# Fitting a minibinder to the loops of a DUF4326 protein

The surface this binder covers is made mostly of loops. One stretch displays neighbouring aromatic rings, and another sets an exposed proline among arginines, offering a mix of greasy patches, positive charge and accessible backbone. It belongs to a DUF4326 domain-containing protein from an unclassified Synechococcus, and the binder is an 89-residue minibinder. All structures and binding effects here are computed, and none has been measured.

Target sequence: MVSRNPNRFRIGNYFQPNPPNSKRVTRPSRWGNPFRVGIEAADALQAVAMFREHLHHHPELVALARRELAGFDLGCTCPLDQPCHADVWLEVANQPSARVAEGQCAQSHCSN

Starting binder: QNMSVIEMMRLMMTHIGSMKDFTEARAVAKSTKNDDLRSLMFQGIDYAEENPGKPLNLDDIADINPSYIDEAELRAAARKVAAIAAKQQ

Predicted starting complex, target first:
């Protein structure tokens, strides 16, 4: 079986068992978005944009995510039709690095 | 004496999962001001009440970033929760 691309899914309770092959990325996990709508950000789109900028300043967290989140479906509370930091994690944790691209065609990292 | 934030969270959630009556635990959660801590407490209580006899799922609790959790509030809440759980044994 070749695994499909990991997807975002919506969760309701932190203590419900996770679906197979999934991880939560909600606050207060280390994967959470520190930029809350209505507090640090005006809306979901801005919260995600602030989160992307945050990750540029935390390459160690991105490296950790490539080890721990790659290949997993990612759960958060955001409605699936809205922007969510889990989409950023799906992108950055599963995107090949420049080193990996030496044996593969390099691809653009920006896709929003 | 000096348990980490993660160890205290795990212990507190284990106690919540052992309860049969959640009235007092909900009062402790309601009085907790730290938003992330309060939310986790209510979610644990809700899950335990809906799933009697099941332990709380603690697999992801080790991923908690302790900087989101007010340690003094956690310590106070955990002591109250432990006392409540002990009364129900």
């Amino acid at each position: 079986m070749v695994s499909r691309n990991p997807n975002r899914f919506r969760i309701g309770n932190y203590f419900q068992p996770n679906p197979p092959n999934s991880k939560r990325v909600t606050r207060p996990s280390r994967w959470g978005n520190p930029f809350r709508v209505g507090i640090e950000a005006a809306d979901a789109l801005q919260a995600v944009a602030m989160f992307r900028e945050h990750l540029h300043h935390h390459p160690e967290l991105v490296a950790l995510a490539r080890r721990e989140l790659a290949g997993f479906d990612l759960g958060c509370t955001c409605p699936l039709d809205q922007p969510c930091h889990a989409d950023v994690w799906l992108e950055v944790a599963n995107q090949p690095s420049a080193r990996v691209a030496e044996g593969q065609c390099a691809q653009s990292h920006c896709s929003n | 004496q000096n348990m980490s934030v993660i160890e205290m969270m795990r212990l507190m959630m284990t106690h919540i999962g052992s309860m049969k009556d959640f009235t007092e635990a909900r009062a402790v959660a309601k009085s907790t001001k730290n938003d992330d801590l309060r939310s986790l407490m209510f979610q644990g209580i809700d899950y335990a009440e809906e799933n009697p006899g099941k332990p709380l799922n603690l697999d992801d609790i080790a991923d908690i970033n302790p900087s989101y959790i007010d340690e003094a509030e956690l310590r106070a809440a955990a002591r109250k929760v432990a006392a409540i759980a002990a009364k129900q044994q």

In the starting model, the binder's third helix and the loop after it surround the target's Phe15. Its short fourth helix and the following loop run past the target's Pro28, with aspartates meeting the target's Arg24, Arg27 and Arg30.

Each candidate makes one or two swaps in the reference, meaning the best design so far. Swapped residues always belong to the binder.

## Leu40 to Phe and Asp63 to Leu

What happens when both positions become more hydrophobic? Leu40, in the third helix, rests against the target's Tyr14, Phe15 and Pro28. Asp63, in the fourth, forms a salt bridge and a backbone hydrogen bond with the target's Arg30, although it also lies near the like-charged target Glu68.

Predicted affinity is far lower, and no reliable pose emerges. Crowding at position 40 or the missing charge at 63 could be responsible.

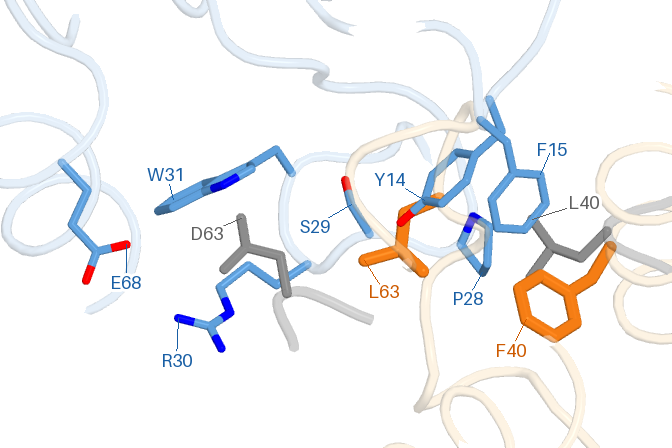
Leu40 to Phe and Asp63 to Leu, overlaid near target Tyr14, Phe15, Pro28 and Arg30, with old side chains gray, new ones orange and target residues blue. These views use one predicted model apiece and draw its polar contacts as dashes; some don't hold up in repeat predictions, and the text doesn't count them.

## Tyr47 to Arg and Leu56 to Val

Can different side chains flank the target's Phe15? Tyr47, in the third helix, lies across target Asn13, Phe15, Gln16 and Pro17, while the loop residue Leu56 also touches Phe15.

The pair is predicted to weaken binding greatly, leaving the binder's placement uncertain. Arginine lacks the aromatic face and valine has less reach, but their effects cannot be separated.

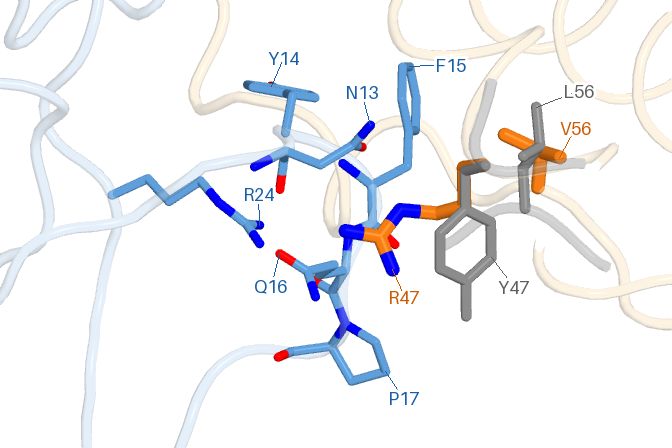
Tyr47 to Arg and Leu56 to Val, overlaid beside target Asn13, Phe15, Gln16 and Pro17.

## Asp63 to Tyr

How does a ring compare with the aspartate that pairs with the target's Arg30?

This candidate scores far below the reference. The binder adopts a different pose, with Tyr63 against target Arg36, Val37 and Ile39 and hydrogen bonding to Val37 and Thr77. Aspartate's small size or charge probably helps hold the original arrangement.

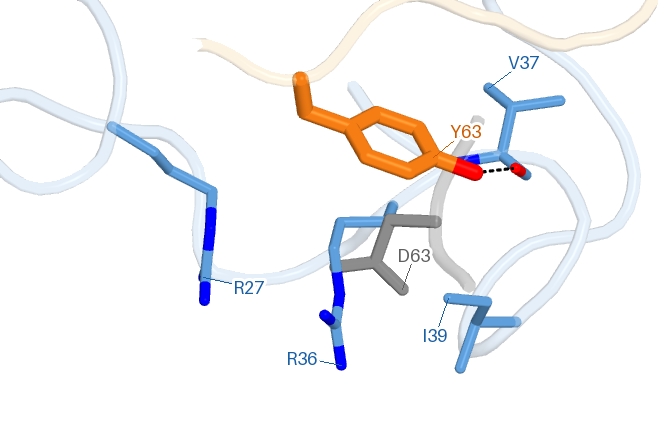
Asp63 to Tyr near target Arg36, Val37 and Ile39, with the earlier binder overlaid on the candidate's pose.

## Asp63 to Trp and Ile64 to Asn

Could the hydrophobic bulk move one position along? These swaps put a large ring where Asp63 meets the target's Arg30, and a polar amide where the loop residue Ile64 touches the target's Pro28.

The result is a large predicted loss, with no dependable pose. It fits the earlier results at 63, though removing greasy cover from the proline may also contribute.

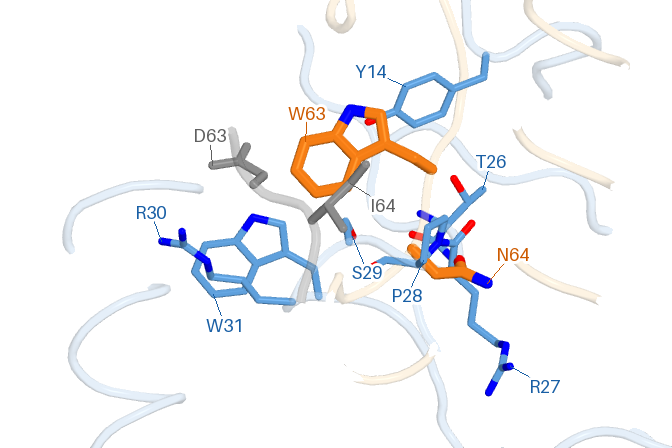
Asp63 to Trp and Ile64 to Asn, overlaid near target Pro28, Ser29 and Arg30.

## Leu40 to Lys

Can lysine's long carbon chain stand in for leucine against the target's Tyr14, Phe15 and Pro28?

Predicted affinity is much lower, and the model cannot settle on a complex. Lysine brings a charge that prefers water, which probably suits this cluster of rings poorly.

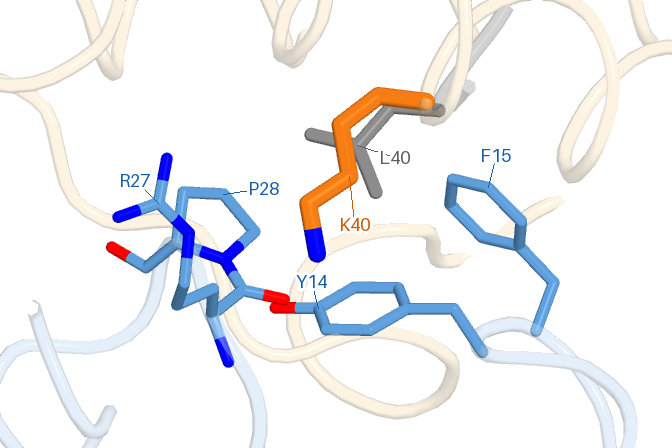
Leu40 to Lys, overlaid among target Tyr14, Phe15, Arg27 and Pro28.

## Gly44 to Ile

What does adding a side chain do here? Gly44, in the third helix, only grazes the target's Phe15.

The swap is predicted to weaken binding. Ile44 does pack against Phe15, as do binder Asp60 and Ile61. However, binder Tyr47 leaves target Pro17, binder Asn57 leaves Phe15, and Asp60 loses its hydrogen bond to target Asn18. The added bulk seems to disturb the surrounding fit.

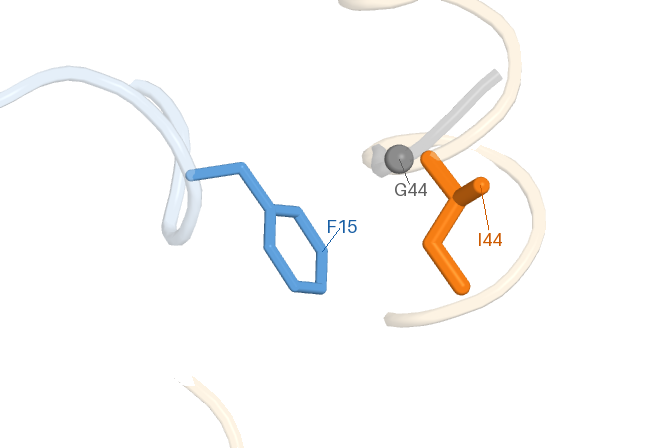
Gly44 to Ile beside target Phe15.

## Tyr47 to Lys and Asn57 to Tyr

Can the tyrosine be relocated? Tyr47 covers the target's Phe15 and its neighbours from the helix, while Asn57 touches Phe15 from the loop.

The candidate scores well below the reference and yields no trustworthy pose. A ring at 57 apparently cannot make up for the one removed at 47, or it causes trouble of its own.

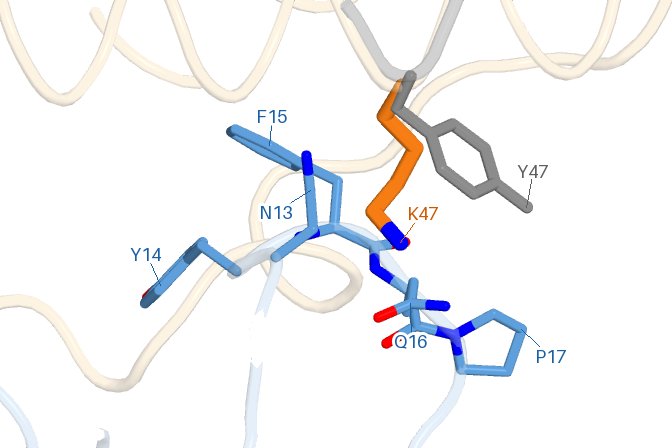
Tyr47 to Lys, overlaid beside target Asn13, Phe15, Gln16 and Pro17.

## Ile64 to Ser and Asn65 to Phe

Could a ring take over the contact with the target's Pro28? Ile64 packs against that proline, and its loop neighbour Asn65 makes a backbone hydrogen bond to it while touching target Arg30.

Predicted affinity is far lower. Phe65 reaches Pro28 and Ser64 meets target Ser29, but the backbone bond at 65 disappears. Binder Asp60 also loses its bond to target Tyr14. The new packing probably fails to compensate for the disturbed hydrogen bonds.

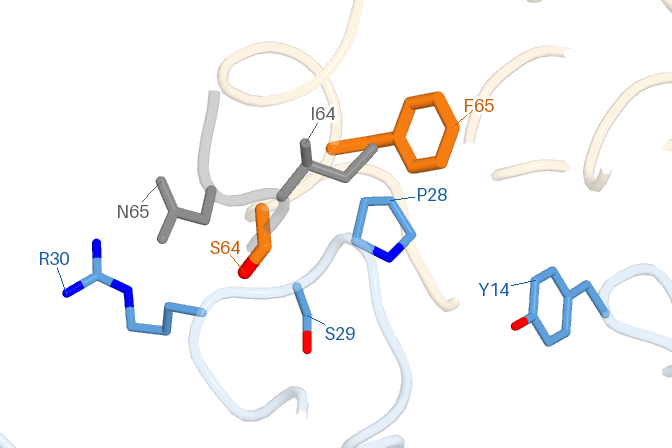
Ile64 to Ser and Asn65 to Phe near target Pro28, Ser29 and Arg30.

## Leu40 to Asn

Will a neutral residue of similar size serve where Leu40 meets the target's Tyr14, Phe15 and Pro28?

This is a large predicted loss, without a credible pose. Together with the lysine result, it suggests that the site needs a nonpolar side chain, since even an uncharged amide fares badly.

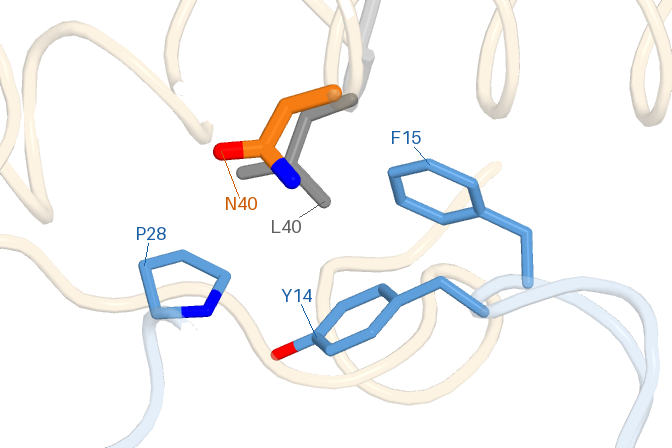
Leu40 to Asn, overlaid among target Tyr14, Phe15 and Pro28.

## Tyr47 to Leu

How does an aliphatic side chain compare with the ring lying over the target's Asn13, Phe15, Gln16 and Pro17?

Leucine is predicted to weaken binding sharply. It makes no lasting contact with the target, and the binder's Gln43, Leu56 and Asp60 lose interactions too. Tyrosine's reach and flat face probably matter, as arginine and lysine also lack its ring.

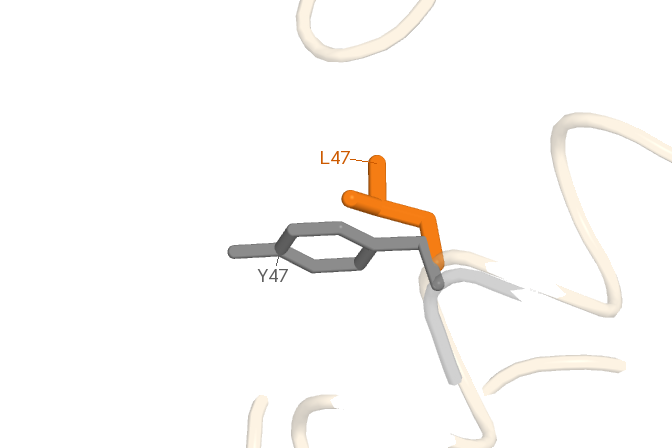
Tyr47 to Leu, with the earlier binder overlaid on the candidate's pose.

## Gly44 to Tyr and Tyr68 to Gln

What if one position gains a tyrosine and another gives one up? Gly44 just brushes the target's Phe15, while the loop residue Tyr68 spans target Arg27, Pro28 and Pro34.

The pair scores far below the reference. Tyr44 touches Phe15, but binder Met13 no longer does, and Gln68 retains only Pro28. The salt bridge from binder Asp63 to target Arg30 also goes. Both crowding and reduced coverage are plausible causes.

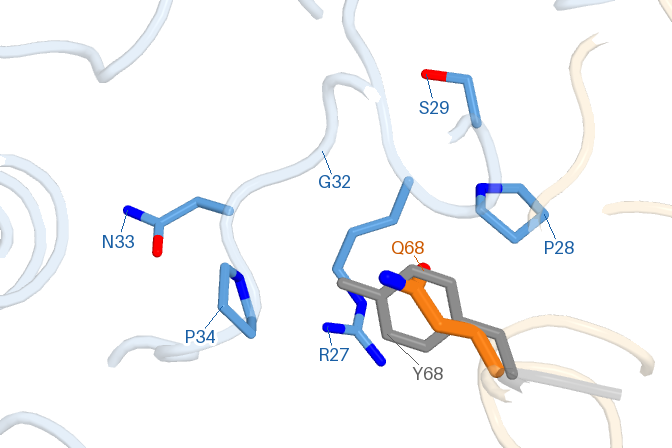
Tyr68 to Gln near target Arg27, Pro28 and Pro34.

## Ala27 to Glu and Ser67 to Ala

What do these two swaps change? Ala27 sits in the binder's second helix and Ser67 in the loop after the fourth, and neither touches the target consistently.

Predicted affinity is higher, so this candidate becomes the reference and both swaps carry forward. Neither new residue makes a steady contact, so contacts do not explain the gain. Added negative charge might suit the arginine-rich surface, or the binder's own shape might be steadier, but neither swap is tested alone.

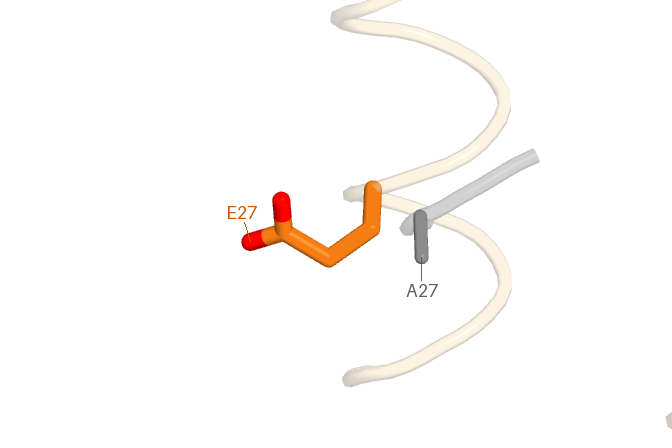
Ala27 to Glu, with no target residue close enough to draw.

## Asp36 to Gln

Can a neutral amide replace this acid? Asp36, in the third helix, forms a salt bridge with the target's Arg27 and touches its Pro28.

The outcome is a predicted loss. Gln36 still lies against Arg27, but the salt bridge and proline contact are gone, and binder Tyr68 comes away from target Pro34. Proximity to the arginine seems a poor substitute for pairing with its charge.

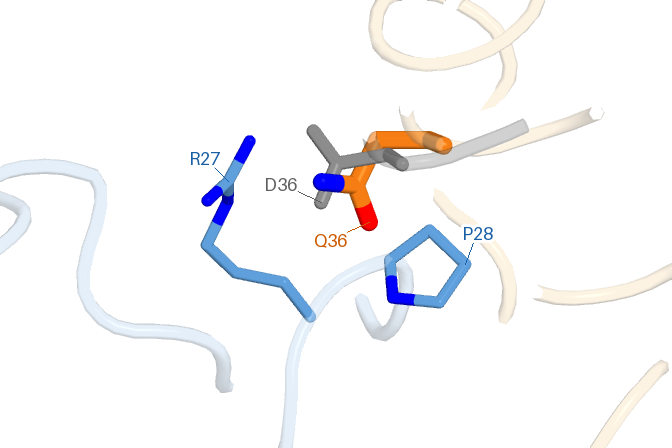
Asp36 to Gln beside target Arg27 and Pro28.

## Asn65 to Gln

What difference does one extra carbon make? Asn65 bonds through its backbone to the target's Pro28 and rests against its Arg30.

Predicted affinity is much lower, and the pose becomes unreliable. Glutamine has the same backbone groups, so the short asparagine side chain may be what shapes the loop for that bond. This would also fit the earlier phenylalanine result.

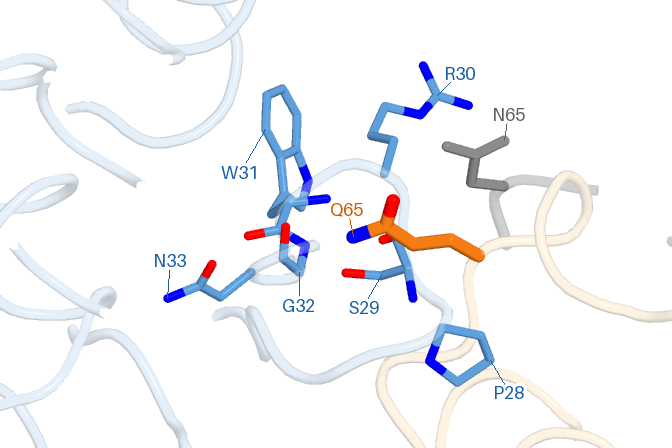
Asn65 to Gln, overlaid near target Pro28, Ser29 and Arg30.

## Tyr68 to Gln

What does this swap do by itself? In the current reference, Tyr68 packs against the target's Arg27, Pro28 and Pro34 and hydrogen bonds to the backbone of its Gly32.

The candidate scores far below the reference, with no well-defined complex. Glutamine can hydrogen bond, but probably cannot replace a broad ring against prolines. The swap is therefore costly even without a change at 44.

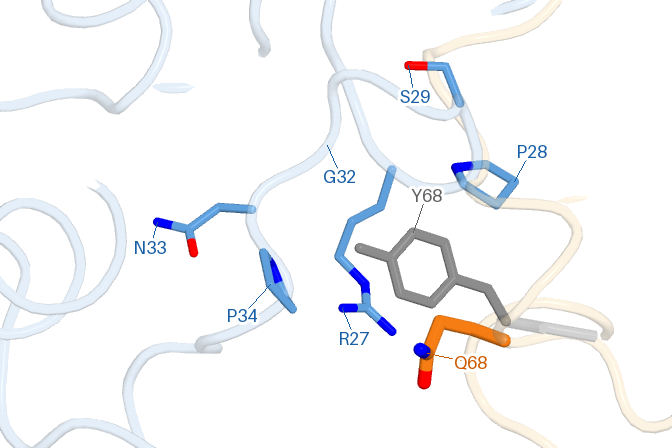
Tyr68 to Gln, overlaid near target Arg27, Pro28, Gly32 and Pro34.

## Gln43 to Leu and Ala82 to Glu

How do a greasier third helix and a more acidic fifth helix fare together? Gln43 touches the target's Phe15 and hydrogen bonds with its Asn13 and the backbone of its Tyr14. Ala82 has no regular target partner.

Together they are predicted to weaken binding severely, and no convincing pose remains. Leucine's inability to form side-chain hydrogen bonds is the likelier cause, though Glu82 cannot be excluded.

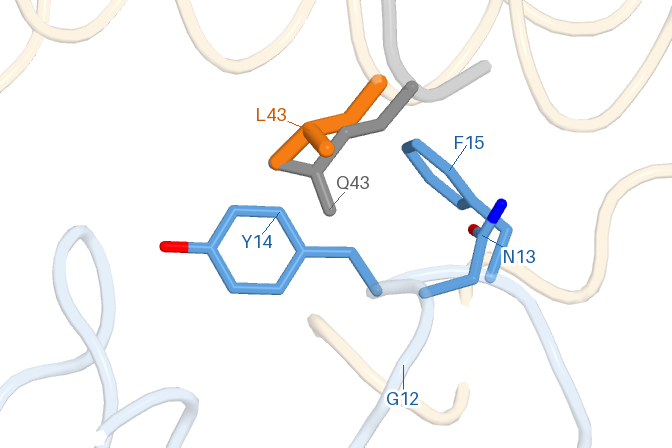
Gln43 to Leu near target Asn13, Tyr14 and Phe15.

## Asp36 to Phe

Could a ring stack against the target's Arg27 and Pro28, where Asp36 supplies a salt bridge and packing?

The predicted loss is large, and the binder has no clear placement. Like glutamine, phenylalanine removes the charge, and its bulk may explain why it fares worse.

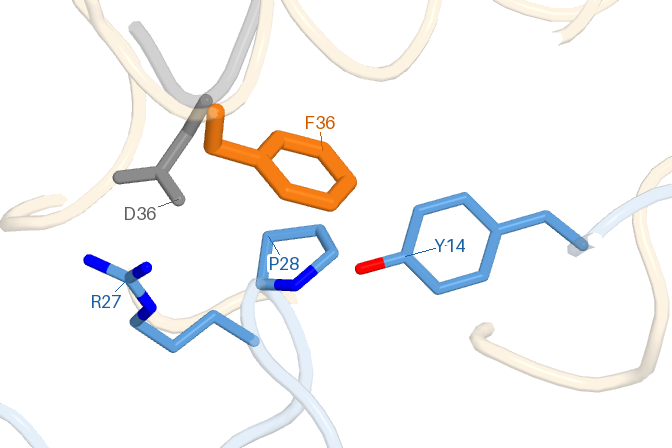
Asp36 to Phe, overlaid near target Tyr14, Arg27 and Pro28.

## Phe42 to Leu

What happens when a ring in the third helix becomes a smaller hydrophobic group? Phe42 makes no sustained contact with the target.

The swap is predicted to strengthen binding and joins the reference. Leu42 stays off the target too, so contacts offer no explanation. It may subtly adjust how the helix carrying binder Leu40, Gln43 and Tyr47 sits within the fold.

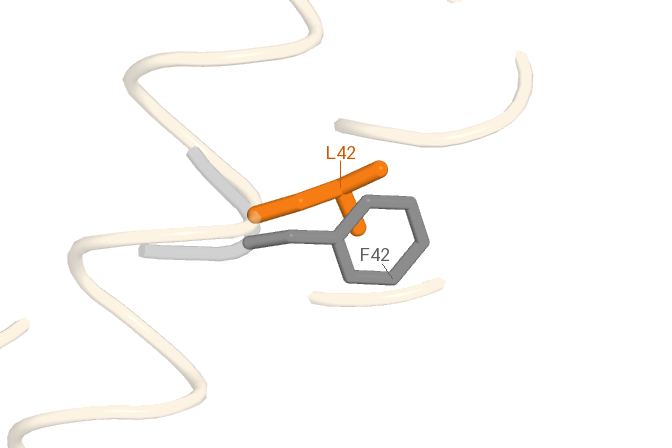
Phe42 to Leu, with no target residue near enough to show.

## Asp35 to Tyr

How does tyrosine compare with Asp35, a third-helix residue that forms a salt bridge with the target's Arg36 in the current reference?

Predicted affinity is about the same, and the reference keeps its aspartate. Tyr35 only skims Arg36, while binder Tyr47 loses contact with target Phe15 and binder Ile69 with target Pro28. The contacts do not explain the tie, but this salt bridge appears dispensable.

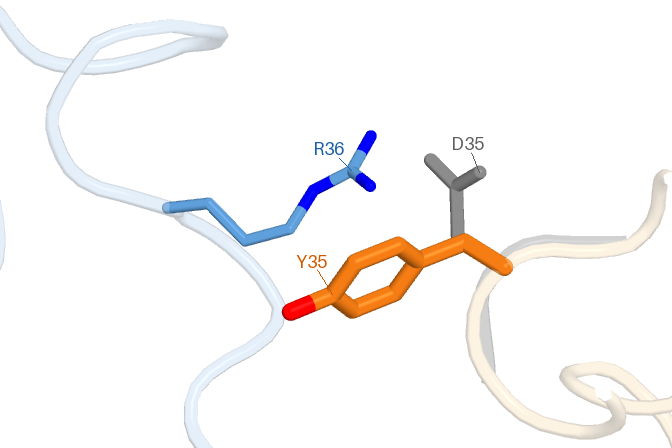
Asp35 to Tyr beside target Arg36.

## What this target wants from a binder

The best design carries Ala27 to Glu, Phe42 to Leu and Ser67 to Ala. It scores above the starting binder and has a confidently modelled interface, although none of these residues steadily touches the target.

Final binder: QNMSVIEMMRLMMTHIGSMKDFTEAREVAKSTKNDDLRSLMLQGIDYAEENPGKPLNLDDIADINPAYIDEAELRAAARKVAAIAAKQQ

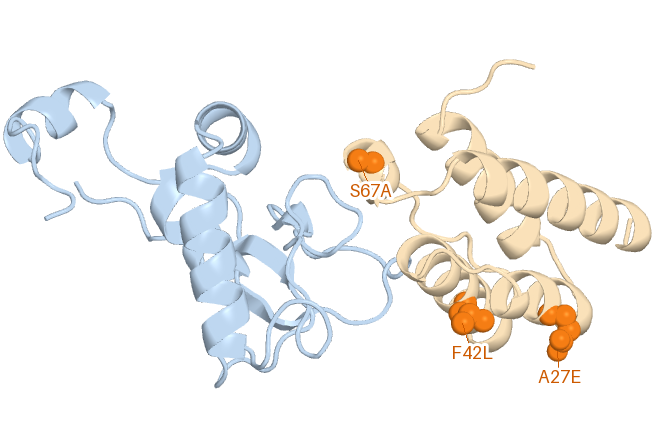
The final complex, with the target pale blue, the binder pale orange and the side chains that differ from the start as orange spheres.

The predictions favor nonpolar cover for the target's Phe15 and Pro28. Binder position 40 bridges them and does best with leucine, while 47 and 68 favor broad tyrosine rings. Met13, Leu56, Leu58, Ile64 and Ile69 complete the binder's packing, though none is tested alone. Position 44 is best left as glycine, since added bulk appears to displace neighbouring contacts.

Around those patches, the models favor precisely placed polar groups: aspartate at binder position 36 for target Arg27, asparagine at 65 beside target Pro28, and probably glutamine at 43 for the target's Tyr14 backbone. Binder Asp63 is preferred near target Arg30, even though the final model shows only their backbone bond. Binder Asp60 pairs with target Arg24 but is never varied.

The changes to avoid, by these predictions, are polar residues at 40, removal of the rings at 47 or 68, and larger side chains at 36, 44, 63 or 65. The predicted gains come from keeping those contact residues and adjusting the binder around them.